A surface that mixes exposed hydrophobic side chains with charged ones poses a double problem: a binder must cover the greasy patches without burying a charge that has no partner. The site considered here, on an N-acetyltransferase domain-containing protein, is such a surface, with leucines lying among acidic and basic residues on its strands.

Target sequence: MAVEVKDVPGAKRYEARVDGEAEVAGFADYLRTAELIAFLHTEVSPAYEGRGVGSALARASLDEARAAGLRVLPTCPFYAGWIARHPEYQDLLYQSRSKVSD

The binder is a nanobody of 117 residues, starting as: EVQLVESGGGLVQPGRSLTLSCAASGFISIGSVLGWYRQAPGKQRELVAAILIGLTDYADSVKGRFTISRDNAKNSIYLQMNSLRPEDTALYYCAAFQLTPGGYSYWGQGTQVTVSS

All structures and changes in binding described here are computed predictions, not measurements. Residues are numbered sequentially along each chain, without an antibody numbering scheme.

At the start, the binder's V33 and F97 rest on target L40, while its A50 and L52 cover target L31 and L36, respectively. Binder Y37 hydrogen-bonds to target D29, and binder D57 forms a salt bridge with target K12. Each round mutates the best design so far, called the incumbent, and is judged against it.

## Round 1: T56A, F97G, L99Y

With T56A in CDR2 and F97G and L99Y in CDR3, the predicted association with the target seems to deteriorate. Binder position 56 has no stable contact before or after. Glycine at 97 gives up the packing on target L40, tyrosine at 99 trades target P74 and T75 for L73, and binder L47 leaves target K12. The missing phenyl ring is a plausible cause, but this round cannot separate the mutations.

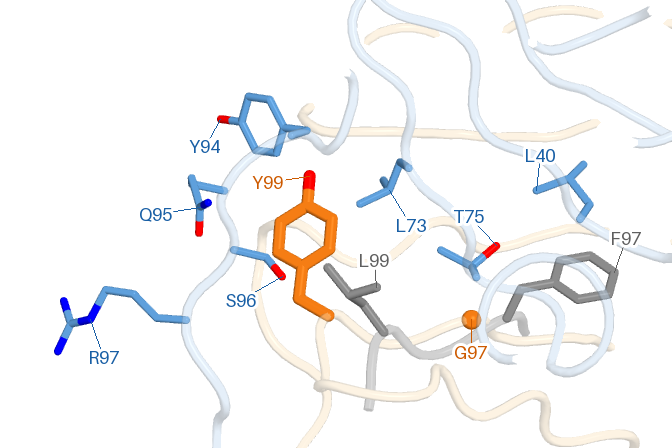
L99Y and F97G near target L40, L73 and T75, with old side chains in gray, new ones in orange and target residues in blue. Dashes in these pictures mark polar contacts in a single prediction; the discussion ignores those that don't recur across predictions.

## Round 2: G102R

The predicted interface with G102R is likely about as good as the incumbent's. Like glycine, this CDR3 arginine only grazes the target's helical P77 and A80. Binder Y37 gains a contact with target H41 to no evident benefit, and the starting design stays.

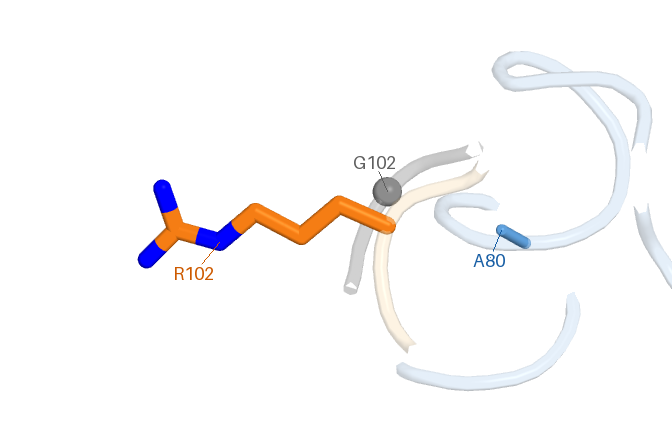
G102R beside target A80.

## Round 3: F97M

For predicted binding, F97M is harmful. Methionine still lies against target L40, but nearby in CDR3, binder L99 loses target P74. Hydrophobicity alone seems insufficient here: a rigid, flat ring may support the loop in a way that a flexible chain cannot.

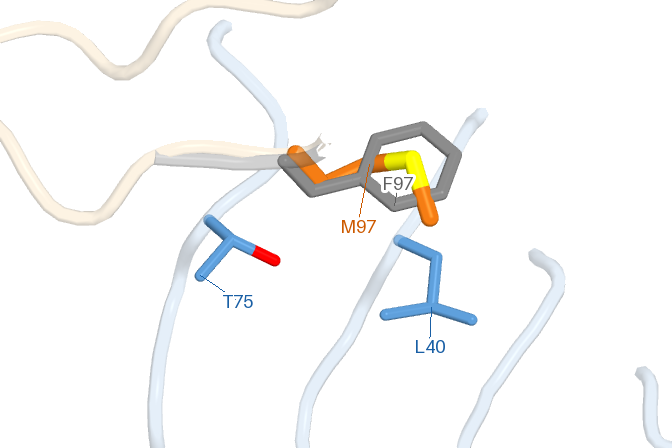
F97M with target L40 and T75.

## Round 4: Y58V, A59D, G103P

According to the structural model, Y58V, A59D and G103P together decrease binding. In the incumbent, CDR2 residues Y58 and A59 skim target K12, with A59 also near G10, while G103 in CDR3 brushes target P74, T75, P77 and A80. The mutant cannot be placed reliably on the target, so there are no new contacts to explain the loss.

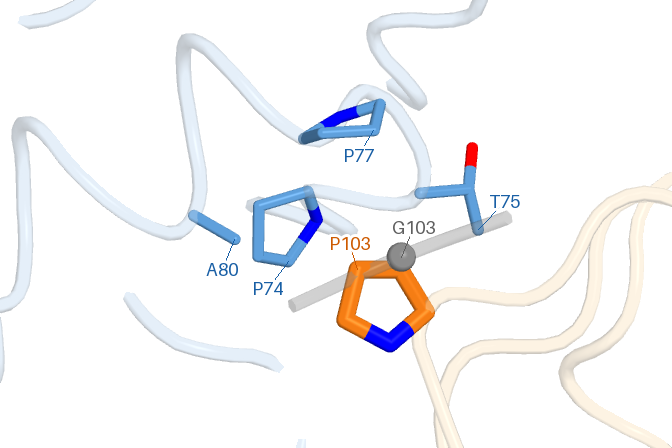
G103P with target P74, T75, P77 and A80.

## Round 5: I53R

For I53R, the model predicts improved binding. The CDR2 isoleucine has no lasting contact, and arginine only just reaches target S98. The clearer changes lie elsewhere: binder D57 now packs against target L31 and hydrogen-bonds to the backbone of target R32, and binder L99 adds target L73. Arginine suits an exposed position and may help the loop settle, which would make its benefit indirect. I53R is carried forward in the new incumbent.

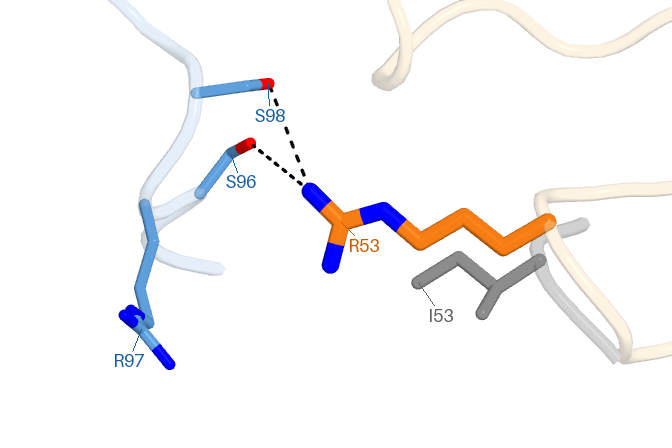
I53R with target S96, R97 and S98.

## Round 6: F97Y, Q98N, G103T

With F97Y, Q98N and G103T, all in CDR3, the modelled association seems to deteriorate sharply. Beforehand, binder F97 sits against target L40 and H41, while Q98 and G103 make only glancing contacts. Afterward, no dependable pose emerges. A hydroxyl at 97 could be costly to bury, but its role is not isolated.

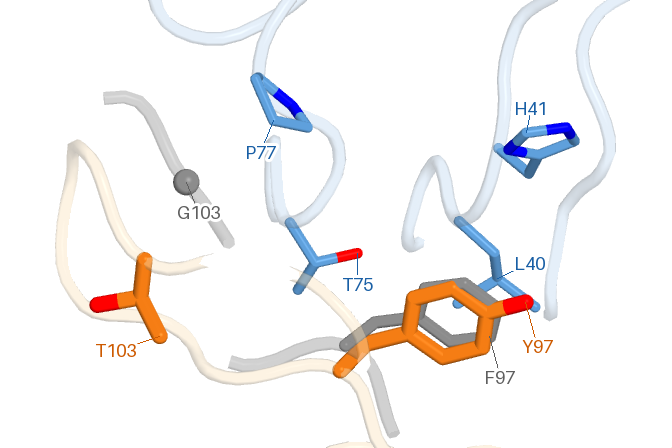
F97Y and G103T with target L40, H41, T75 and P77.

## Round 7: A50I, A59Q, G103D

The predicted interface with A50I, A59Q and G103D is likely far worse than the incumbent's. Positions 59 and 103 remain peripheral, while isoleucine at 50 reaches target L40 as well as L31. Binder P101 gains target P74, but CDR2 is disturbed: L52 moves from target L36 to L31, and D57 loses both target L31 and its bond to the R32 backbone. Crowding around target L31 is one possible reading.

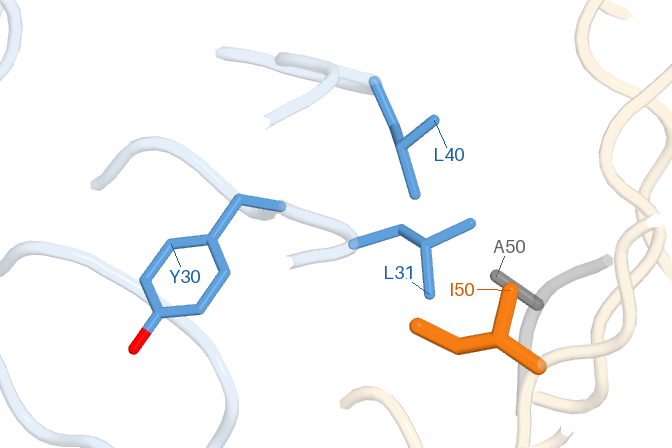
A50I with target Y30, L31 and L40.

## Round 8: R53L

For computed binding, R53L is detrimental. Leucine loses the faint touch on target S98, and binder D57 no longer rests on target L31. Leucine and isoleucine thus both trail arginine, suggesting that an aliphatic side chain is less suited to this CDR2 position.

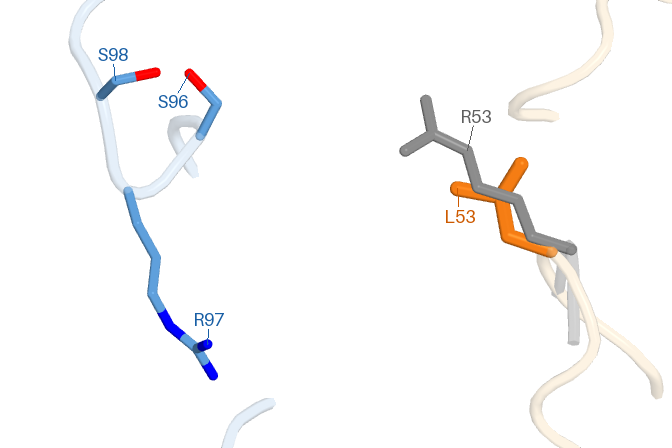
R53L with target S96, R97 and S98.

## Round 9: L55F

According to the structural model, L55F leaves binding essentially unaffected. Either side chain at this CDR2 position leans on T33 in a target loop, and the ring finds no further partner. Binder K63 is no longer close to the like charge of target K12, but no net gain follows, and leucine stays.

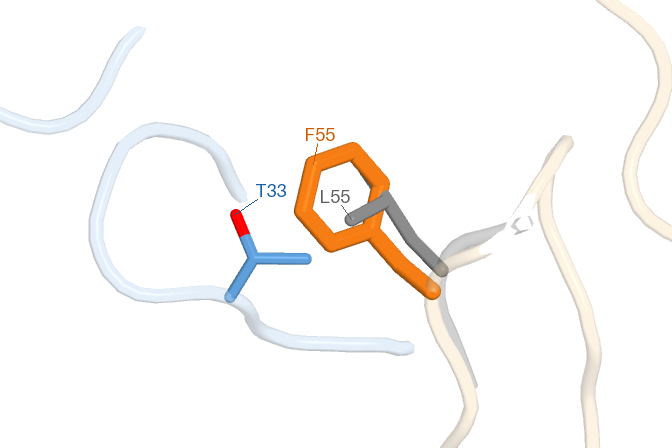
L55F beside target T33.

## Round 10: G102I

For G102I, the model predicts practically unaltered binding. Glycine lightly touches target P77 and A80, and isoleucine only P77. Since arginine is also tolerated, this CDR3 position probably lies at the rim, with room to spare and little to grip. The incumbent is retained.

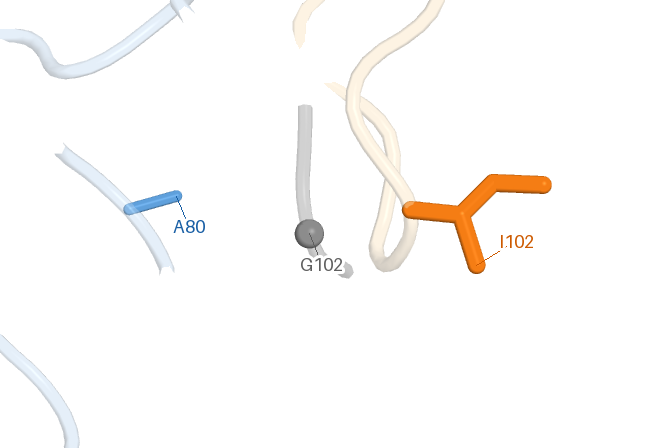
G102I beside target A80.

## Round 11: D57I

With D57I, the predicted association seems to weaken. Isoleucine at this CDR2 position contacts target K12, D29 and L31, but cannot replace the salt bridge to K12 or the hydrogen bond to the R32 backbone. The pose shifts, separating binder V33 from target L40 and binder Y37 from target D29. The carboxylate's polar interactions appear to keep the wider interface in register.

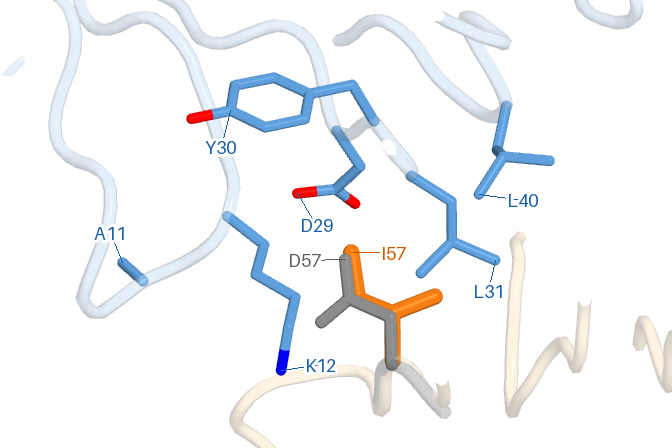
D57I with target K12, D29, L31 and L40, the old binder overlaid on the new pose.

## Round 12: A50L

The computed interface with A50L is likely poorer than the incumbent's. Like isoleucine, leucine extends from target L31 to L40, and binder L52 again swaps target L36 for L31. The binder shifts: its Q44 trades a hydrogen bond to target R13 for packing on F27, its G102 gains a backbone hydrogen bond to target P74, and its L55 leaves target T33. Bulk at 50 seems to displace useful CDR2 contacts.

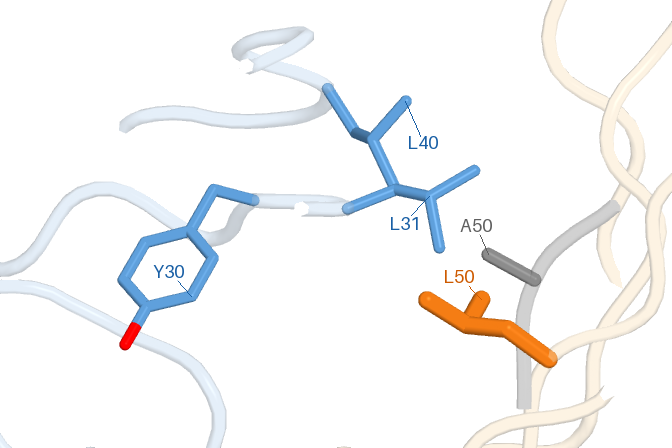
A50L with target Y30, L31 and L40.

## Round 13: I30H, G31Q, L52M

For predicted binding, the combination of I30H, G31Q and L52M is harmful. In CDR1, position 30 stays out of steady contact, while glutamine at 31 replaces a slight touch on target L73 with a hydrogen bond to target Q95. Methionine at 52 keeps target L36 but loses L73. Binder L47 also loses target K12, and binder D57 loses target L31 and R32. The new bond apparently cannot repay these losses.

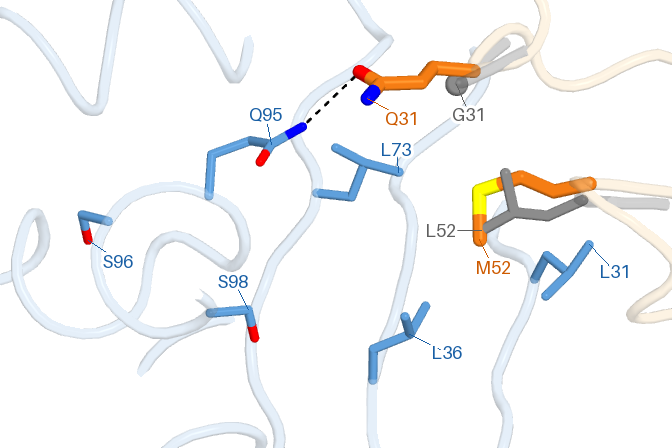
L52M and G31Q with target L31, L36, L73 and Q95.

## Round 14: R53Y, Q98E, G102T

According to the structural model, R53Y, Q98E and G102T together reduce binding. Tyrosine at 53 loses the marginal contact with target S98, while the CDR3 positions graze the same residues as before. The contacts explain little, although the result agrees with the earlier preference for arginine at 53.

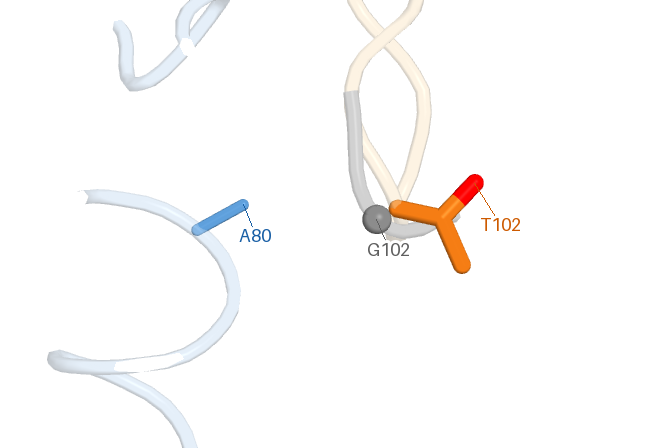
G102T beside target A80.

## Round 15: F97G

For F97G, the model predicts severely impaired binding. Removing the ring abolishes this position's packing against target L40 and H41. Binder Y37 also stops packing against target D29, and binder L99 loses target P74, although binder V33 picks up target T75. Tested alone, the mutation suggests that F97 both covers the target and braces its neighbors.

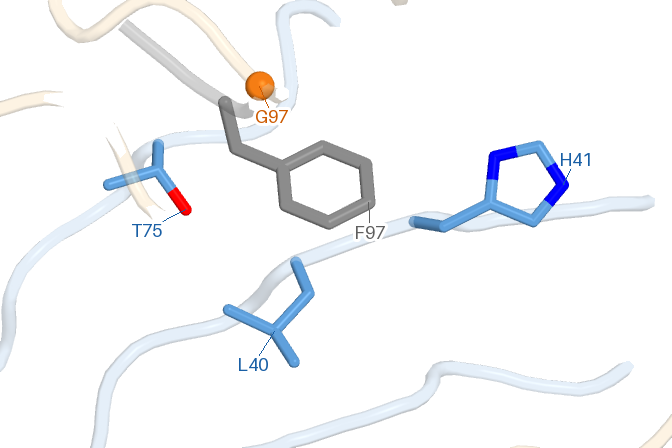
F97G with target L40, H41 and T75.

## Round 16: I51L

With I51L, the modelled association seems to worsen. Both isomers scarcely reach target L31, but binder D57 loses its packing there. The β-branched isoleucine may help shape CDR2, so that even a conservative exchange affects residues further along the loop.

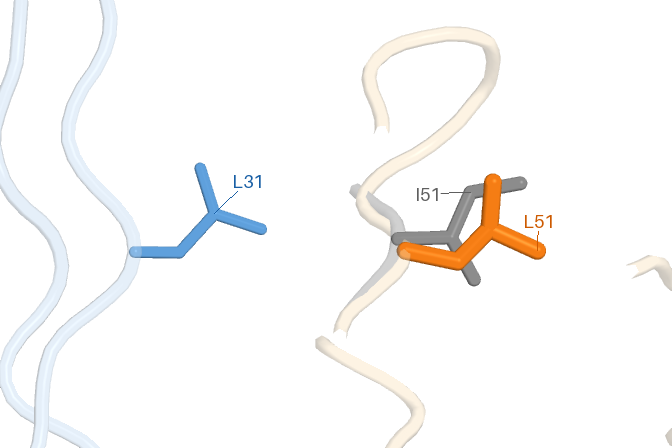
I51L beside target L31.

## Round 17: L34M, L52F, L99Y

The predicted interface with L34M, L52F and L99Y is likely better than the incumbent's. Position 34 in CDR1 has no stable target contact in either form. Phenylalanine at 52 keeps target L36 and L73 and adds Y94, a suitable partner for an aromatic ring. Tyrosine at 99 preserves the contacts with target L73, P74 and T75, and binder F97 gains T75.

Broader aromatic packing is a reasonable explanation, but no single mutation can take the credit. L99Y also appears in the unsuccessful round 1, there alongside F97G. All three mutations join I53R in the new incumbent.

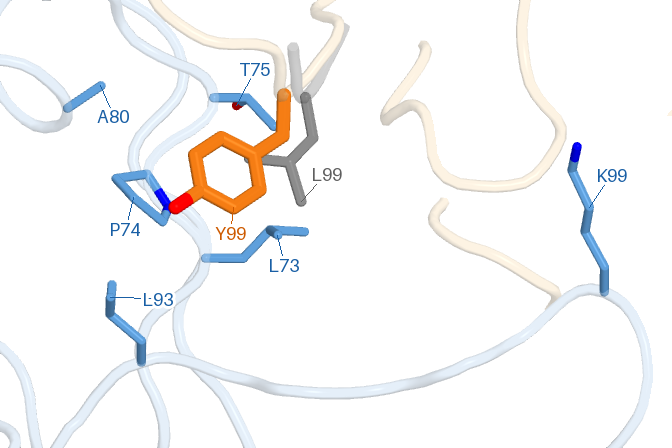
L99Y with target L73, P74 and T75.

## Round 18: A59W

For computed binding, A59W is very harmful. The CDR2 alanine skims target G10 and K12, whereas tryptophan presses on target A11, and binder R53 gains a hydrogen bond to target Y94. These contacts do not account for so large a loss. The indole may be hard to accommodate next to the backbone hydrogen bond between binder D60 and target G10.

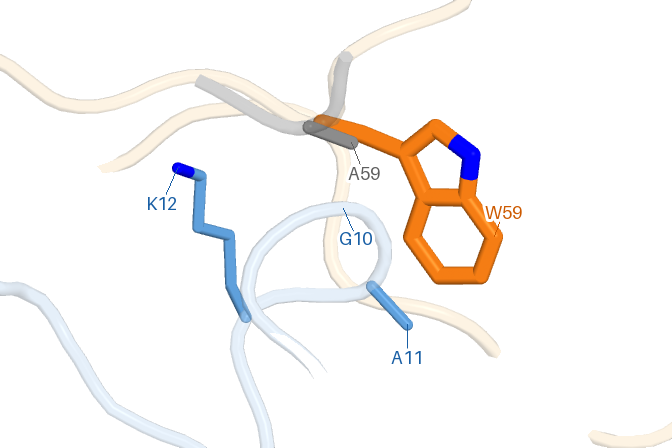
A59W with target G10, A11 and K12.

## Round 19: G54T

According to the structural model, G54T leaves binding about the same. Neither residue at this CDR2 position makes steady contact with the target. The hydrogen bond from binder R53 to target Y94 appears again without an overall gain, and the mutation is not kept.

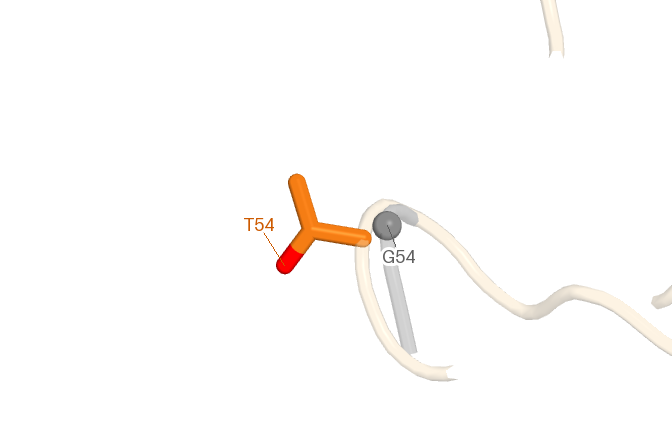
G54T, with no target residue near enough to be shown.

## What the target asks of a binder

The best design overall comes from round 17 and carries L34M, L52F, I53R and L99Y: EVQLVESGGGLVQPGRSLTLSCAASGFISIGSVMGWYRQAPGKQRELVAAIFRGLTDYADSVKGRFTISRDNAKNSIYLQMNSLRPEDTALYYCAAFQYTPGGYSYWGQGTQVTVSS

It is predicted to bind far better than the starting design, although confidence in its modelled interface is only moderate.

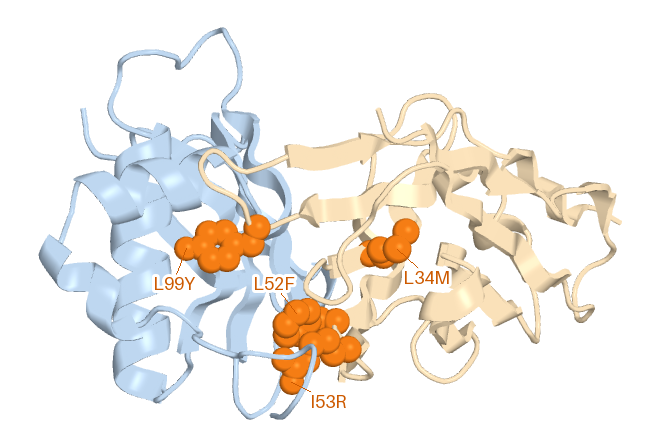
The final complex, with the target in pale blue, the binder in pale orange and side chains that differ from the start as orange spheres.

The predictions favor a hydrophobic center built around phenylalanine at binder position 97, which covers target L40 together with binder V33 and L47. Aromatic residues at 52 and 99, favored as a set with M34, extend that cover over target L36, Y94 and L73 to T75. A small alanine at 50 suits target L31, either leucine or phenylalanine at 55 serves for target T33, and framework W107 rests on target H41.

Around this center, the predictions favor matched polar partners, most clearly aspartate at 57 for target K12 and the R32 backbone. The final model also pairs binder Y37 with target D29, binder R45 with target E43, and the backbone of binder D60 with target G10, though none of these is tested by mutation. Isoleucine at 51 and arginine at 53 are preferred despite little direct contact.

The changes to avoid, on these predictions, are removing the ring at 97, making 57 hydrophobic, and adding bulk at 50 or 59, while substitutions at 54 and 102 appear to offer little. A new contact is best judged together with whatever it displaces elsewhere in the interface.